# Side-chain replacements in a minibinder against a BppU N-terminal domain-containing protein

The starting design is a 65-residue minibinder that lays two helices across the strands and adjoining loops of its target, a BppU N-terminal domain-containing protein. All structures and binding outcomes described here are computed, not measured.

Target sequence: MKRALIQSVKVTPYTSEDAINREGFLSGILAVKVGSPSGSPTGMAVKLTITESDQQSTGYAPVKDKLVCVGNAPLDDAGVISVTTDAAGGELVNFDLDLVGLKQYIKVKVEISCSGGSTPSCEATAALALGDASEVPV

Starting binder sequence: GSSSSFEEEAKARALRILEKYQREFEEEEEKNKGMSEEERRRMRRRFSLEALRDAPEMMLEMLDS

Predicted structure:
């Protein structure tokens, strides 16, 4: 008997704006690791810009379903969400994703927004997990 | 000869945890037969995300080494 909940997952590093082929997956997590900042910022946030398309390489537009990031404030009209994080850096910020109803290809631009200090900046690294597959043909 | 990759290890962990939660999800579904389809989907998503919770963090720790 096939179990709809548990048949497949995909876990991979994620580079900002890589095209995600989410076909067959209904849920995901984007984990963002905040690096060590420079310039002594006094405020930092993880900023995501989420777009979708029916094609891998073209046609990306802001996600219409503003509740795609489960447990967070809705995306704005440009597909953007920002989540405050410790200005000291080093935190892991998880974004739980509801993929139901989205187009096949998703892109997430991942940025660290810094304020205060002197010319502050901070890099991020990310990893993606996709799950909740509805069918697995193998 | 299978490759012992961090991606395969993270995937395997997520699948084992998901199998654990499958029974719990079925029990909750049985308790809540009056749920709308949207409510059932949200509950299913919650269980799925719980199973996936540690996998991307494990991936990031591996990349940091």
């Amino acid at each position: 008997m096939k179990r709809a909940l548990i048949q497949s997952v995909k876990v991979t590093p994620y580079t900002s704006e890589d095209a995600i082929n989410r076909e067959g997956f209904l849920s995901g997590i984007l984990a963002v690791k905040v690096g060590s900042p420079s310039g002594s910022p006094t405020g930092m946030a993880v900023k995501l810009t989420i777009t979708e398309s029916d094609q891998q390489s073209t046609g990306y537009a802001p996600v219409k379903d503003k509740l795609v990031c489960v447990g967070n404030a809705p995306l704005d009209d440009a597909g953007v969400i920002s989540v405050t994080t410790d200005a000291a850096g080093g935190e892991l910020v998880n974004f739980d994703l509801d993929l139901v109803g989205l187009k096949q290809y998703i892109k997430v631009k991942v940025e660290i927004s810094c304020s205060g200090g002197s010319t502050p900046s901070c890099e991020a690294t990310a990893a993606l997990a996709l799950g909740d597959a509805s069918e697995v043909p193998v | 000869g299978s490759s012992s990759s961090f991606e395969e290890e993270a995937k395997a962990r997520a699948l084992r945890i998901l199998e654990k939660y499958q029974r719990e999800f079925e029990e909750e579904e049985e308790k809540n037969k009056g749920m709308s389809e949207e409510e059932r989907r949200r509950m299913r998503r919650r269980f799925s995300l719980e199973a996936l919770r540690d996998a991307p963090e494990m991936m990031l720790e591996m990349l940091d080494s």

Binder helix 1 follows the target from Leu5 to Pro13, packing against Leu5, Ile6, Val9 and Val11 on the way. Helix 2 covers a largely hydrophobic strand surface that includes target Ile29, Ala31, Ala127 and Ala129. Toward the start of this helix, binder Arg41 and Arg45 form salt bridges with target Asp98, and binder Arg44 forms one with target Asp132.

Each step makes replacements in the template, the best design so far, and is judged against it. The starting design is the initial template.

## Step 1: A10M+Y21V+R53I

The A10M+Y21V+R53I variant is predicted to lose much of its affinity and is not kept. In the template, binder Ala10 rests on target Val11, while Tyr21 and Arg53 only graze target Leu5 and Ile29, respectively. The variant cannot be placed reliably on the target. Methionine may be too long for the space that alanine fills, but its effect cannot be separated from the others.

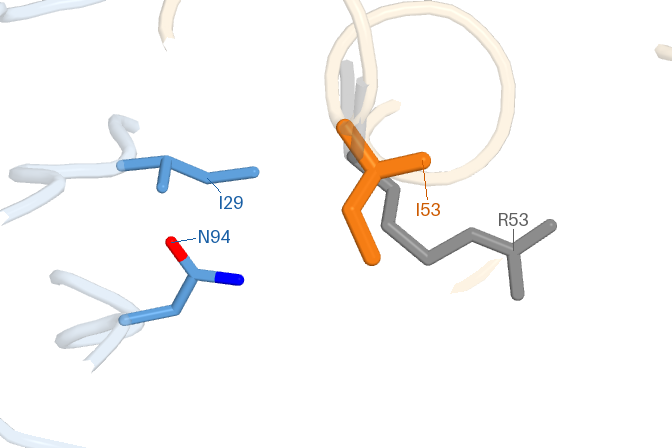
R53I near target Ile29 and Asn94, with the old side chain in gray, the new one in orange and target residues in blue. These views use one predicted model apiece and draw its polar contacts as dashes; the text counts only contacts that most of the models share.

## Step 2: R41I+S48Y

Introducing R41I+S48Y sharply decreases predicted affinity, so the template stands. Binder Arg41 pairs with target Asp98 and touches Val100, and binder Ser48 hydrogen-bonds to the backbone of target Asp132. No dependable arrangement emerges for the variant. Isoleucine cannot form a salt bridge, and tyrosine plausibly crowds a site where serine approaches the target's main chain.

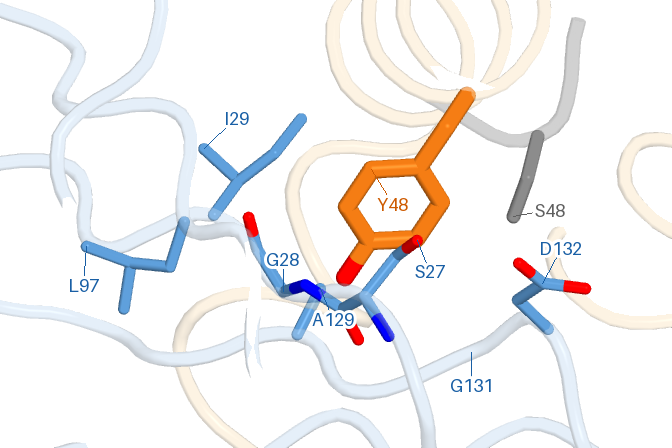
S48Y, overlaid on the template's pose, with target Ser27, Ile29, Gly131 and Asp132.

## Step 3: A10Y+R45H

A10Y+R45H is expected to weaken the complex greatly and is set aside. Binder Ala10, against target Val11, becomes a large aromatic residue, and binder Arg45, paired with target Asp98, becomes a shorter, mostly neutral one. The resulting binding mode is uncertain. A second loss with a bulky residue at position 10 suggests limited room there, although neither step tests this alone.

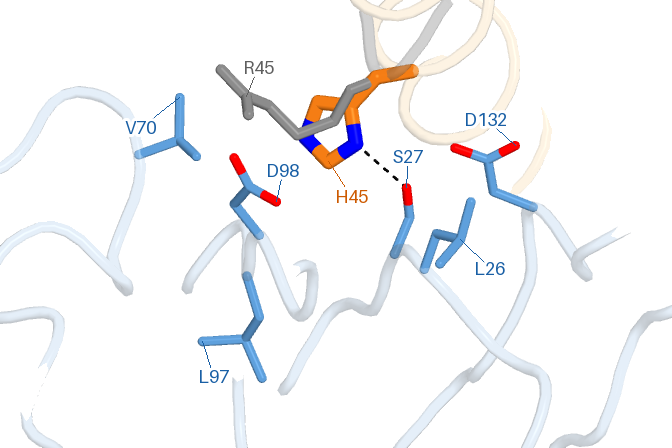
R45H with target Ser27, Val70, Asp98 and Asp132.

## Step 4: E7Y+L18W+E19I

The E7Y+L18W+E19I variant looks like a large setback in predicted binding, and the template is unchanged. Binder Glu7 hydrogen-bonds to target Thr12 and lies against Pro13, while binder Leu18 and Glu19 both contact target Ile6. The variant has no well-defined position from which to read new contacts. Adding hydrophobic bulk along helix 1 is apparently not sufficient, perhaps because these shapes fit the target poorly.

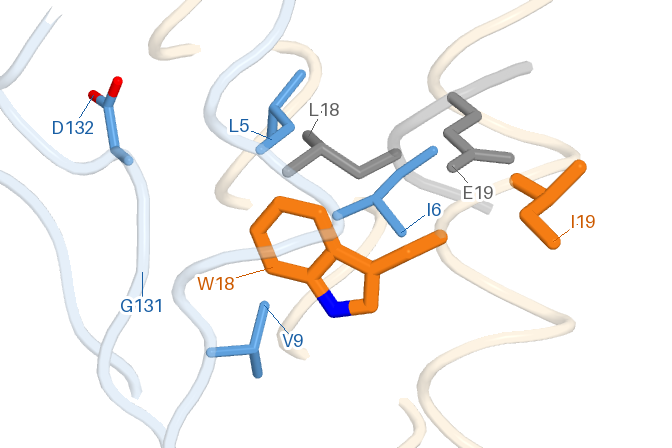
L18W and E19I with target Leu5, Ile6 and Val9.

## Step 5: L18P+Y21R+Q22V

For the binder carrying L18P+Y21R+Q22V, modelled association is disfavored relative to the template, which is retained. Binder Leu18 and Gln22 together cover target Leu5 and Ile6, with binder Tyr21 at the margin. The variant does not dock convincingly. Proline lacks the backbone hydrogen that a helix needs and valine is a modest helix former, so helix 1 may be distorted.

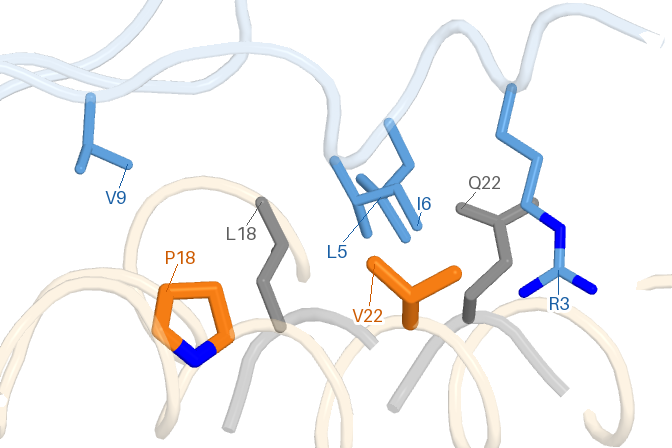
Q22V and L18P, overlaid on the template's pose, with target Arg3, Leu5, Ile6 and Val9.

## Step 6: K11F+R44H

The complex with the binder bearing K11F+R44H is predicted to be far looser, and the pair is dropped. Binder Lys11 lies on target Val9. Binder Arg44, besides its salt bridge, hydrogen-bonds to the backbone of target Ala4 and Ala133 and touches Leu5. The variant's placement is unresolved, but histidine probably lacks the reach and charge to link these loops in the same way.

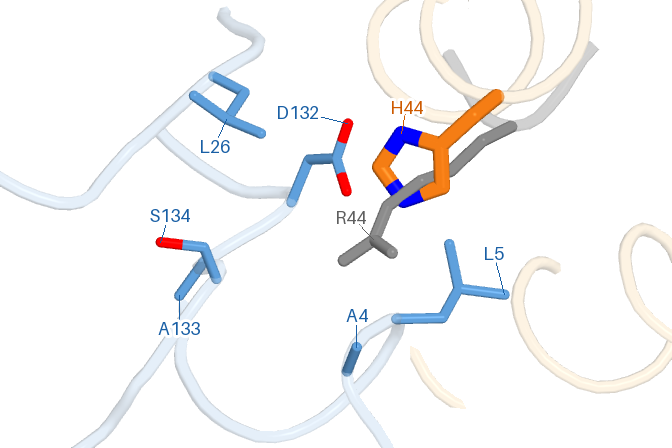
R44H, overlaid on the template's pose, with target Ala4, Leu5, Asp132 and Ala133.

## Step 7: E19N+R45P+E57Q

The E19N+R45P+E57Q variant suffers a large loss of computed affinity and is discarded. In the template, binder Glu19, Arg45 and Glu57 meet target Ile6, Asp98 and Leu92, respectively. No trustworthy complex is obtained after the change. Proline within helix 2 is a plausible cause, though the other replacements may contribute.

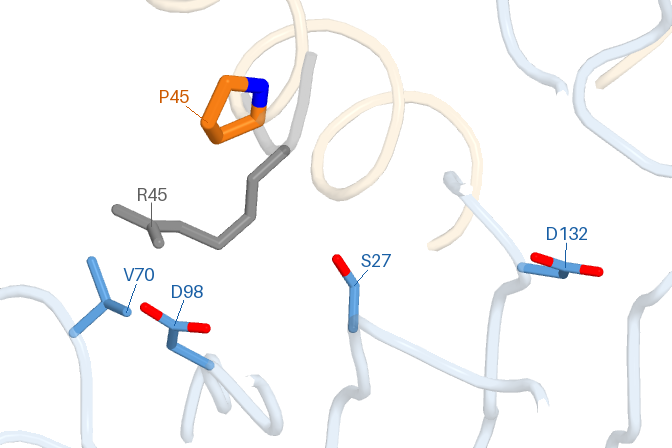
R45P with target Ser27, Val70, Asp98 and Asp132.

## Step 8: E57W+M59Y+L60A

Introducing E57W+M59Y+L60A greatly lowers predicted affinity, leaving the template in place. Binder Met59 fits among target Val11, Thr12, Pro13 and Ala127, binder Leu60 covers target Ala31 and Thr125 to Ala127, and binder Glu57 touches target Leu92. The variant's contacts cannot be assigned with confidence. Alanine would likely leave part of this surface uncovered, while the rigid aromatic rings may keep the helix from settling.

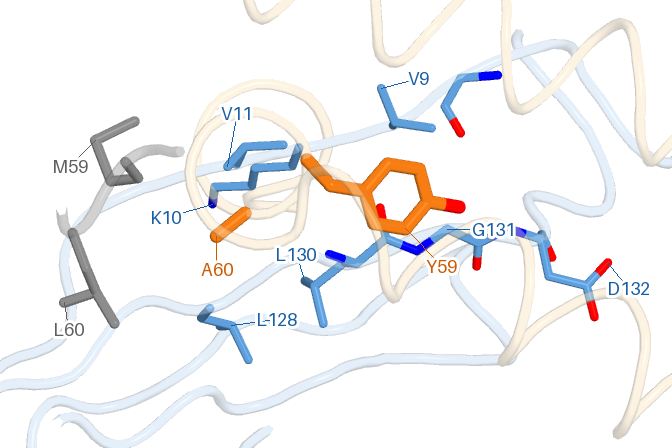
M59Y and L60A, overlaid on the template's pose, with target Val9, Val11, Leu128 and Leu130.

## Step 9: L15A+L18M

L15A+L18M is expected to weaken the complex and is not carried forward. Binder Leu15 and Leu18 make hydrophobic contacts with target Val9 and Ile6, respectively, whereas the variant finds no reliable seat. Shortening one leucine and making the other more flexible may loosen the packing of helix 1.

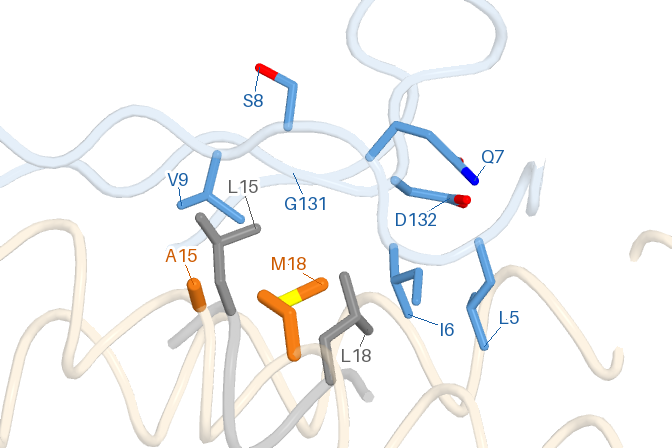
L18M and L15A, overlaid on the template's pose, with target Leu5, Ile6 and Val9.

## Step 10: L15W+Q22W+R44W

In the predictions, the L15W+Q22W+R44W variant looks like a move backward, and the template stays. The binder shifts on the target. Trp15 contacts target Arg3 and Leu5 in place of Val9, and binder Trp22 contacts target Lys2, Val136 and Pro137 in place of Leu5 and Ile6. Binder Trp44 rests on target Val136, without the arginine's hydrogen bonds or salt bridge.

Elsewhere, binder Glu7 leaves target Thr12 and Pro13 for a hydrogen bond to the Val11 backbone. Binder Phe6 also reaches target Val11, and binder Lys11 bonds to the backbone of target Gln7. These gains seem not to compensate for the lost interactions.

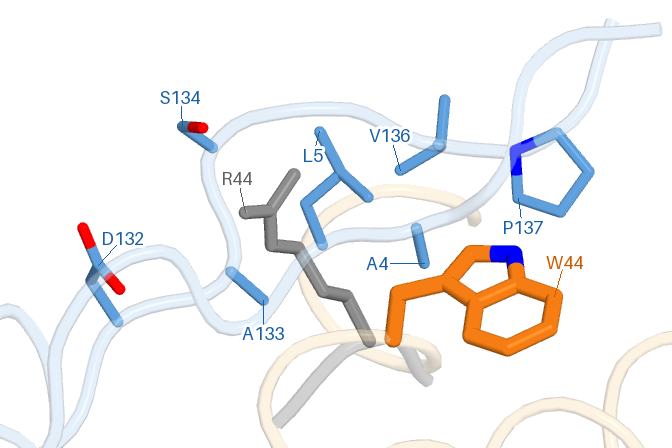
R44W with target Ala4, Leu5, Asp132 and Val136.

## Step 11: L15W+M59L

With L15W+M59L, computed association is strongly disfavored relative to the template, so neither replacement is kept. Binder Leu15 sits on target Val9, and binder Met59 spans target Val11 to Pro13 and Ala127. The new geometry is uncertain. Tryptophan may be too large at position 15, and branched leucine may not follow the surface as methionine does.

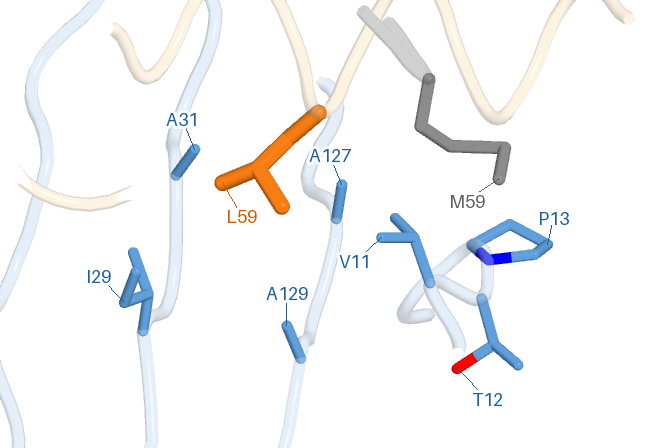
M59L with target Val11, Thr12, Pro13 and Ala127.

## Step 12: F25W+P56F

The complex bearing F25W+P56F is predicted to be much looser than that of the template, which is kept. Binder Phe25 contacts target Leu5, and binder Pro56 lies against target Ile29, Ala31, Ala127 and Ala129. Both side chains grow, and no clear binding mode results. Helix 2 appears to run close to the strands at position 56, where phenylalanine could push it away.

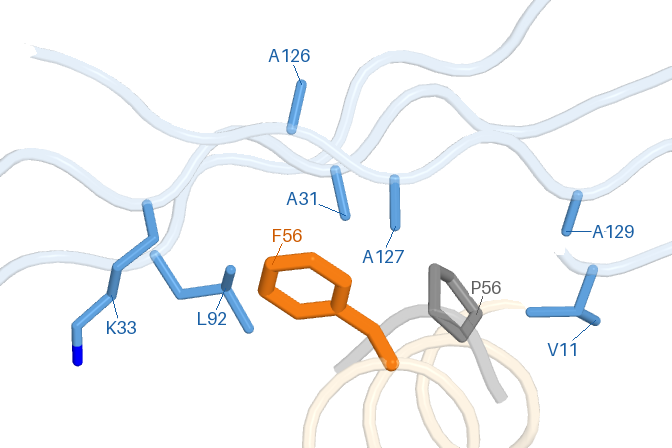
P56F with target Val11, Ala31, Ala127 and Ala129.

## Step 13: R44M+R45F

The R44M+R45F variant is predicted to lose affinity heavily and is rejected. Neither new side chain can maintain the template's salt bridges to target Asp132 and Asp98, and methionine cannot reproduce the hydrogen bonds of binder Arg44. Their removal may explain the result, but the variant is too poorly placed to show what takes over.

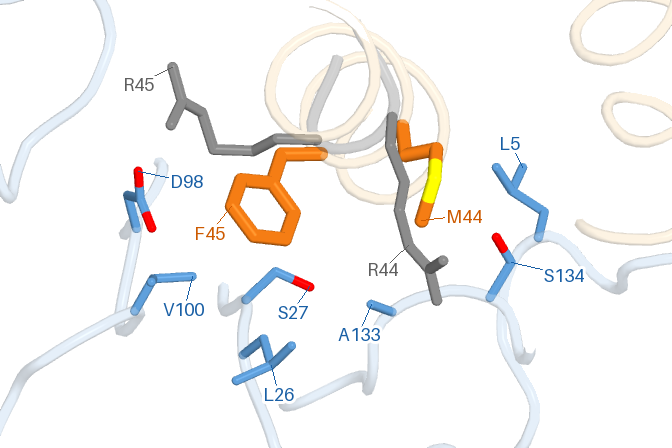
R44M and R45F with target Leu5, Asp98, Ala133 and Ser134.

## Step 14: R41M+R45F+P56A

Introducing R41M+R45F+P56A greatly increases predicted affinity, and this variant becomes the template. The salt bridges to target Asp98 give way to packing on the target's C-terminal loop, with binder Met41 on Pro137 and binder Phe45 on Ala133, Ser134 and Glu135. Binder Ala56 retains only target Ile29 from the proline's contacts. Binder Leu18 gains target Val9 and binder Leu52 gains target Ile6. The improvement comes even though binder Glu7 loses target Thr12 and Pro13, and binder Arg44 approaches the like-charged target Arg3.

Alanine may allow a more regular helix than proline while remaining small, although no replacement is isolated here. R45F is also present in step 13, so its company matters: the difference could reflect keeping Arg44, adding R41M or P56A, or a combination.

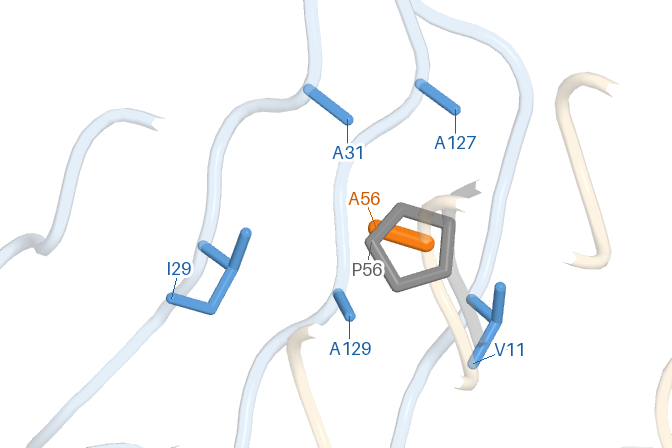
P56A with target Val11, Ile29, Ala31, Ala127 and Ala129.

## Step 15: S2L+L49M

S2L+L49M is expected to strengthen the complex, and both replacements join the template. Binder Ser2, in a loop, has no persistent target contact, whereas Leu2 lies against target Pro13. Binder Leu49 only brushes target Ser27 and Ile29 in the step 14 design, whereas Met49 packs against both and reaches Asp96. The new hydrophobic contact and the longer, unbranched side chain may each contribute.

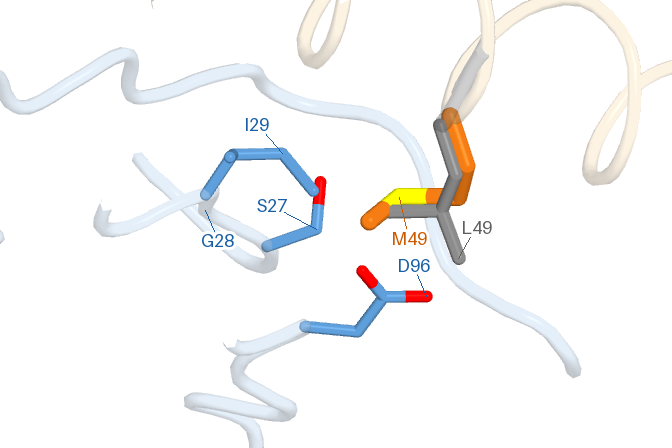
L49M with target Ser27, Gly28, Ile29 and Asp96.

## Step 16: F47K+A55L+A56G

The F47K+A55L+A56G variant looks about level with the template in predicted binding and is not adopted. Binder Lys47 keeps the contact with target Leu5, presumably through its aliphatic stem, and binder Leu55 keeps that with target Val11. Binder Gly56 gives up target Ile29 and only skims Ala31, Ala127 and Ala129.

Binder Leu52 gains target Gly28 and Ile29, but binder Leu18 loses target Val9, and binder Ser48 loses both target Ile6 and its hydrogen bond to the Leu5 backbone. These changes may roughly cancel.

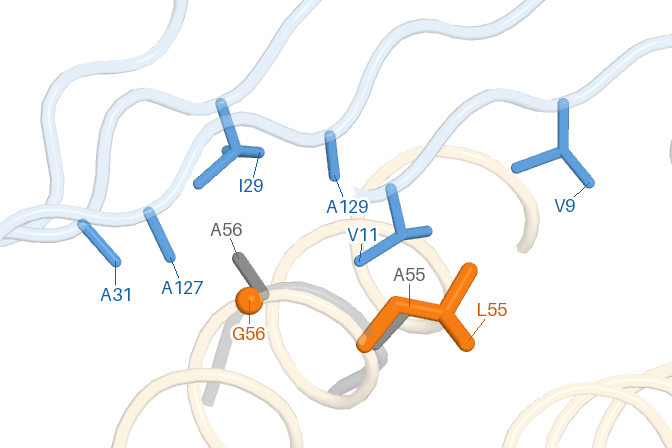
A56G and A55L with target Val11, Ile29, Ala31 and Ala127.

## S2L+R41M+R45F+L49M+P56A and the target's preferences

The best design overall is that of step 15, which includes the replacements of step 14. It is predicted to bind far better than the starting design, and its interface is modelled with confidence.

Final binder sequence: GLSSSFEEEAKARALRILEKYQREFEEEEEKNKGMSEEERMRMRFRFSMEALRDAAEMMLEMLDS

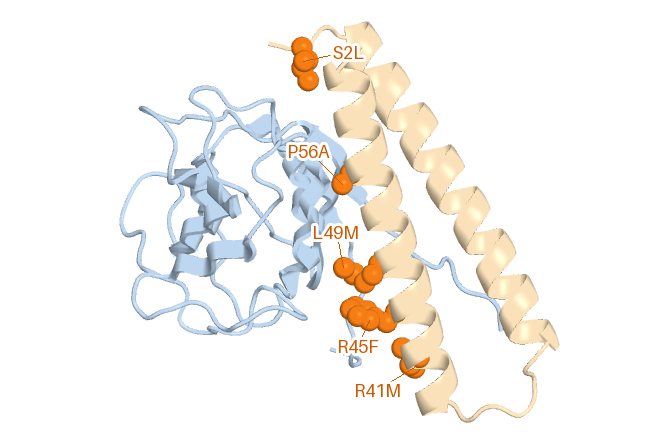
The whole final complex, with the target in pale blue, the binder in pale orange and side chains that differ from the start as orange spheres.

The predictions favor medium-sized hydrophobic side chains across the target's strands. Binder Met49 covers target Ser27 and Ile29, Leu52 spans target Ile6 and Ala129 to Gly131, and Met59 and Leu60 cover the surface around target Val11, Ala31 and Ala127. Among them, position 56 appears to suit a small residue such as alanine. At the edges, binder Leu2 and Leu63 meet target Pro13, binder Leu18 and Phe25 cover target Leu5, Ile6 and Val9, and binder Phe45 lies on the C-terminal loop.

Polar side chains are favored where they have specific partners. Binder Gln22, Arg44 and Ser48 hydrogen-bond to the target backbone from Arg3 to Leu5, binder Arg53 pairs with target Asp96, and binder Glu57 bonds to target Asn94. The initial salt bridges to target Asp98 appear dispensable, and binder positions 47 and 55 seem to tolerate some change.

The predictions disfavor designs that put new prolines in the helices, replace Arg44 or Met59, shorten Leu15 or Leu60, or add bulk at positions 10, 48 and 56. Every design with an added tryptophan also loses predicted affinity. Because all replacements are made in groups, these preferences are inferences from combinations and are not established for any single position.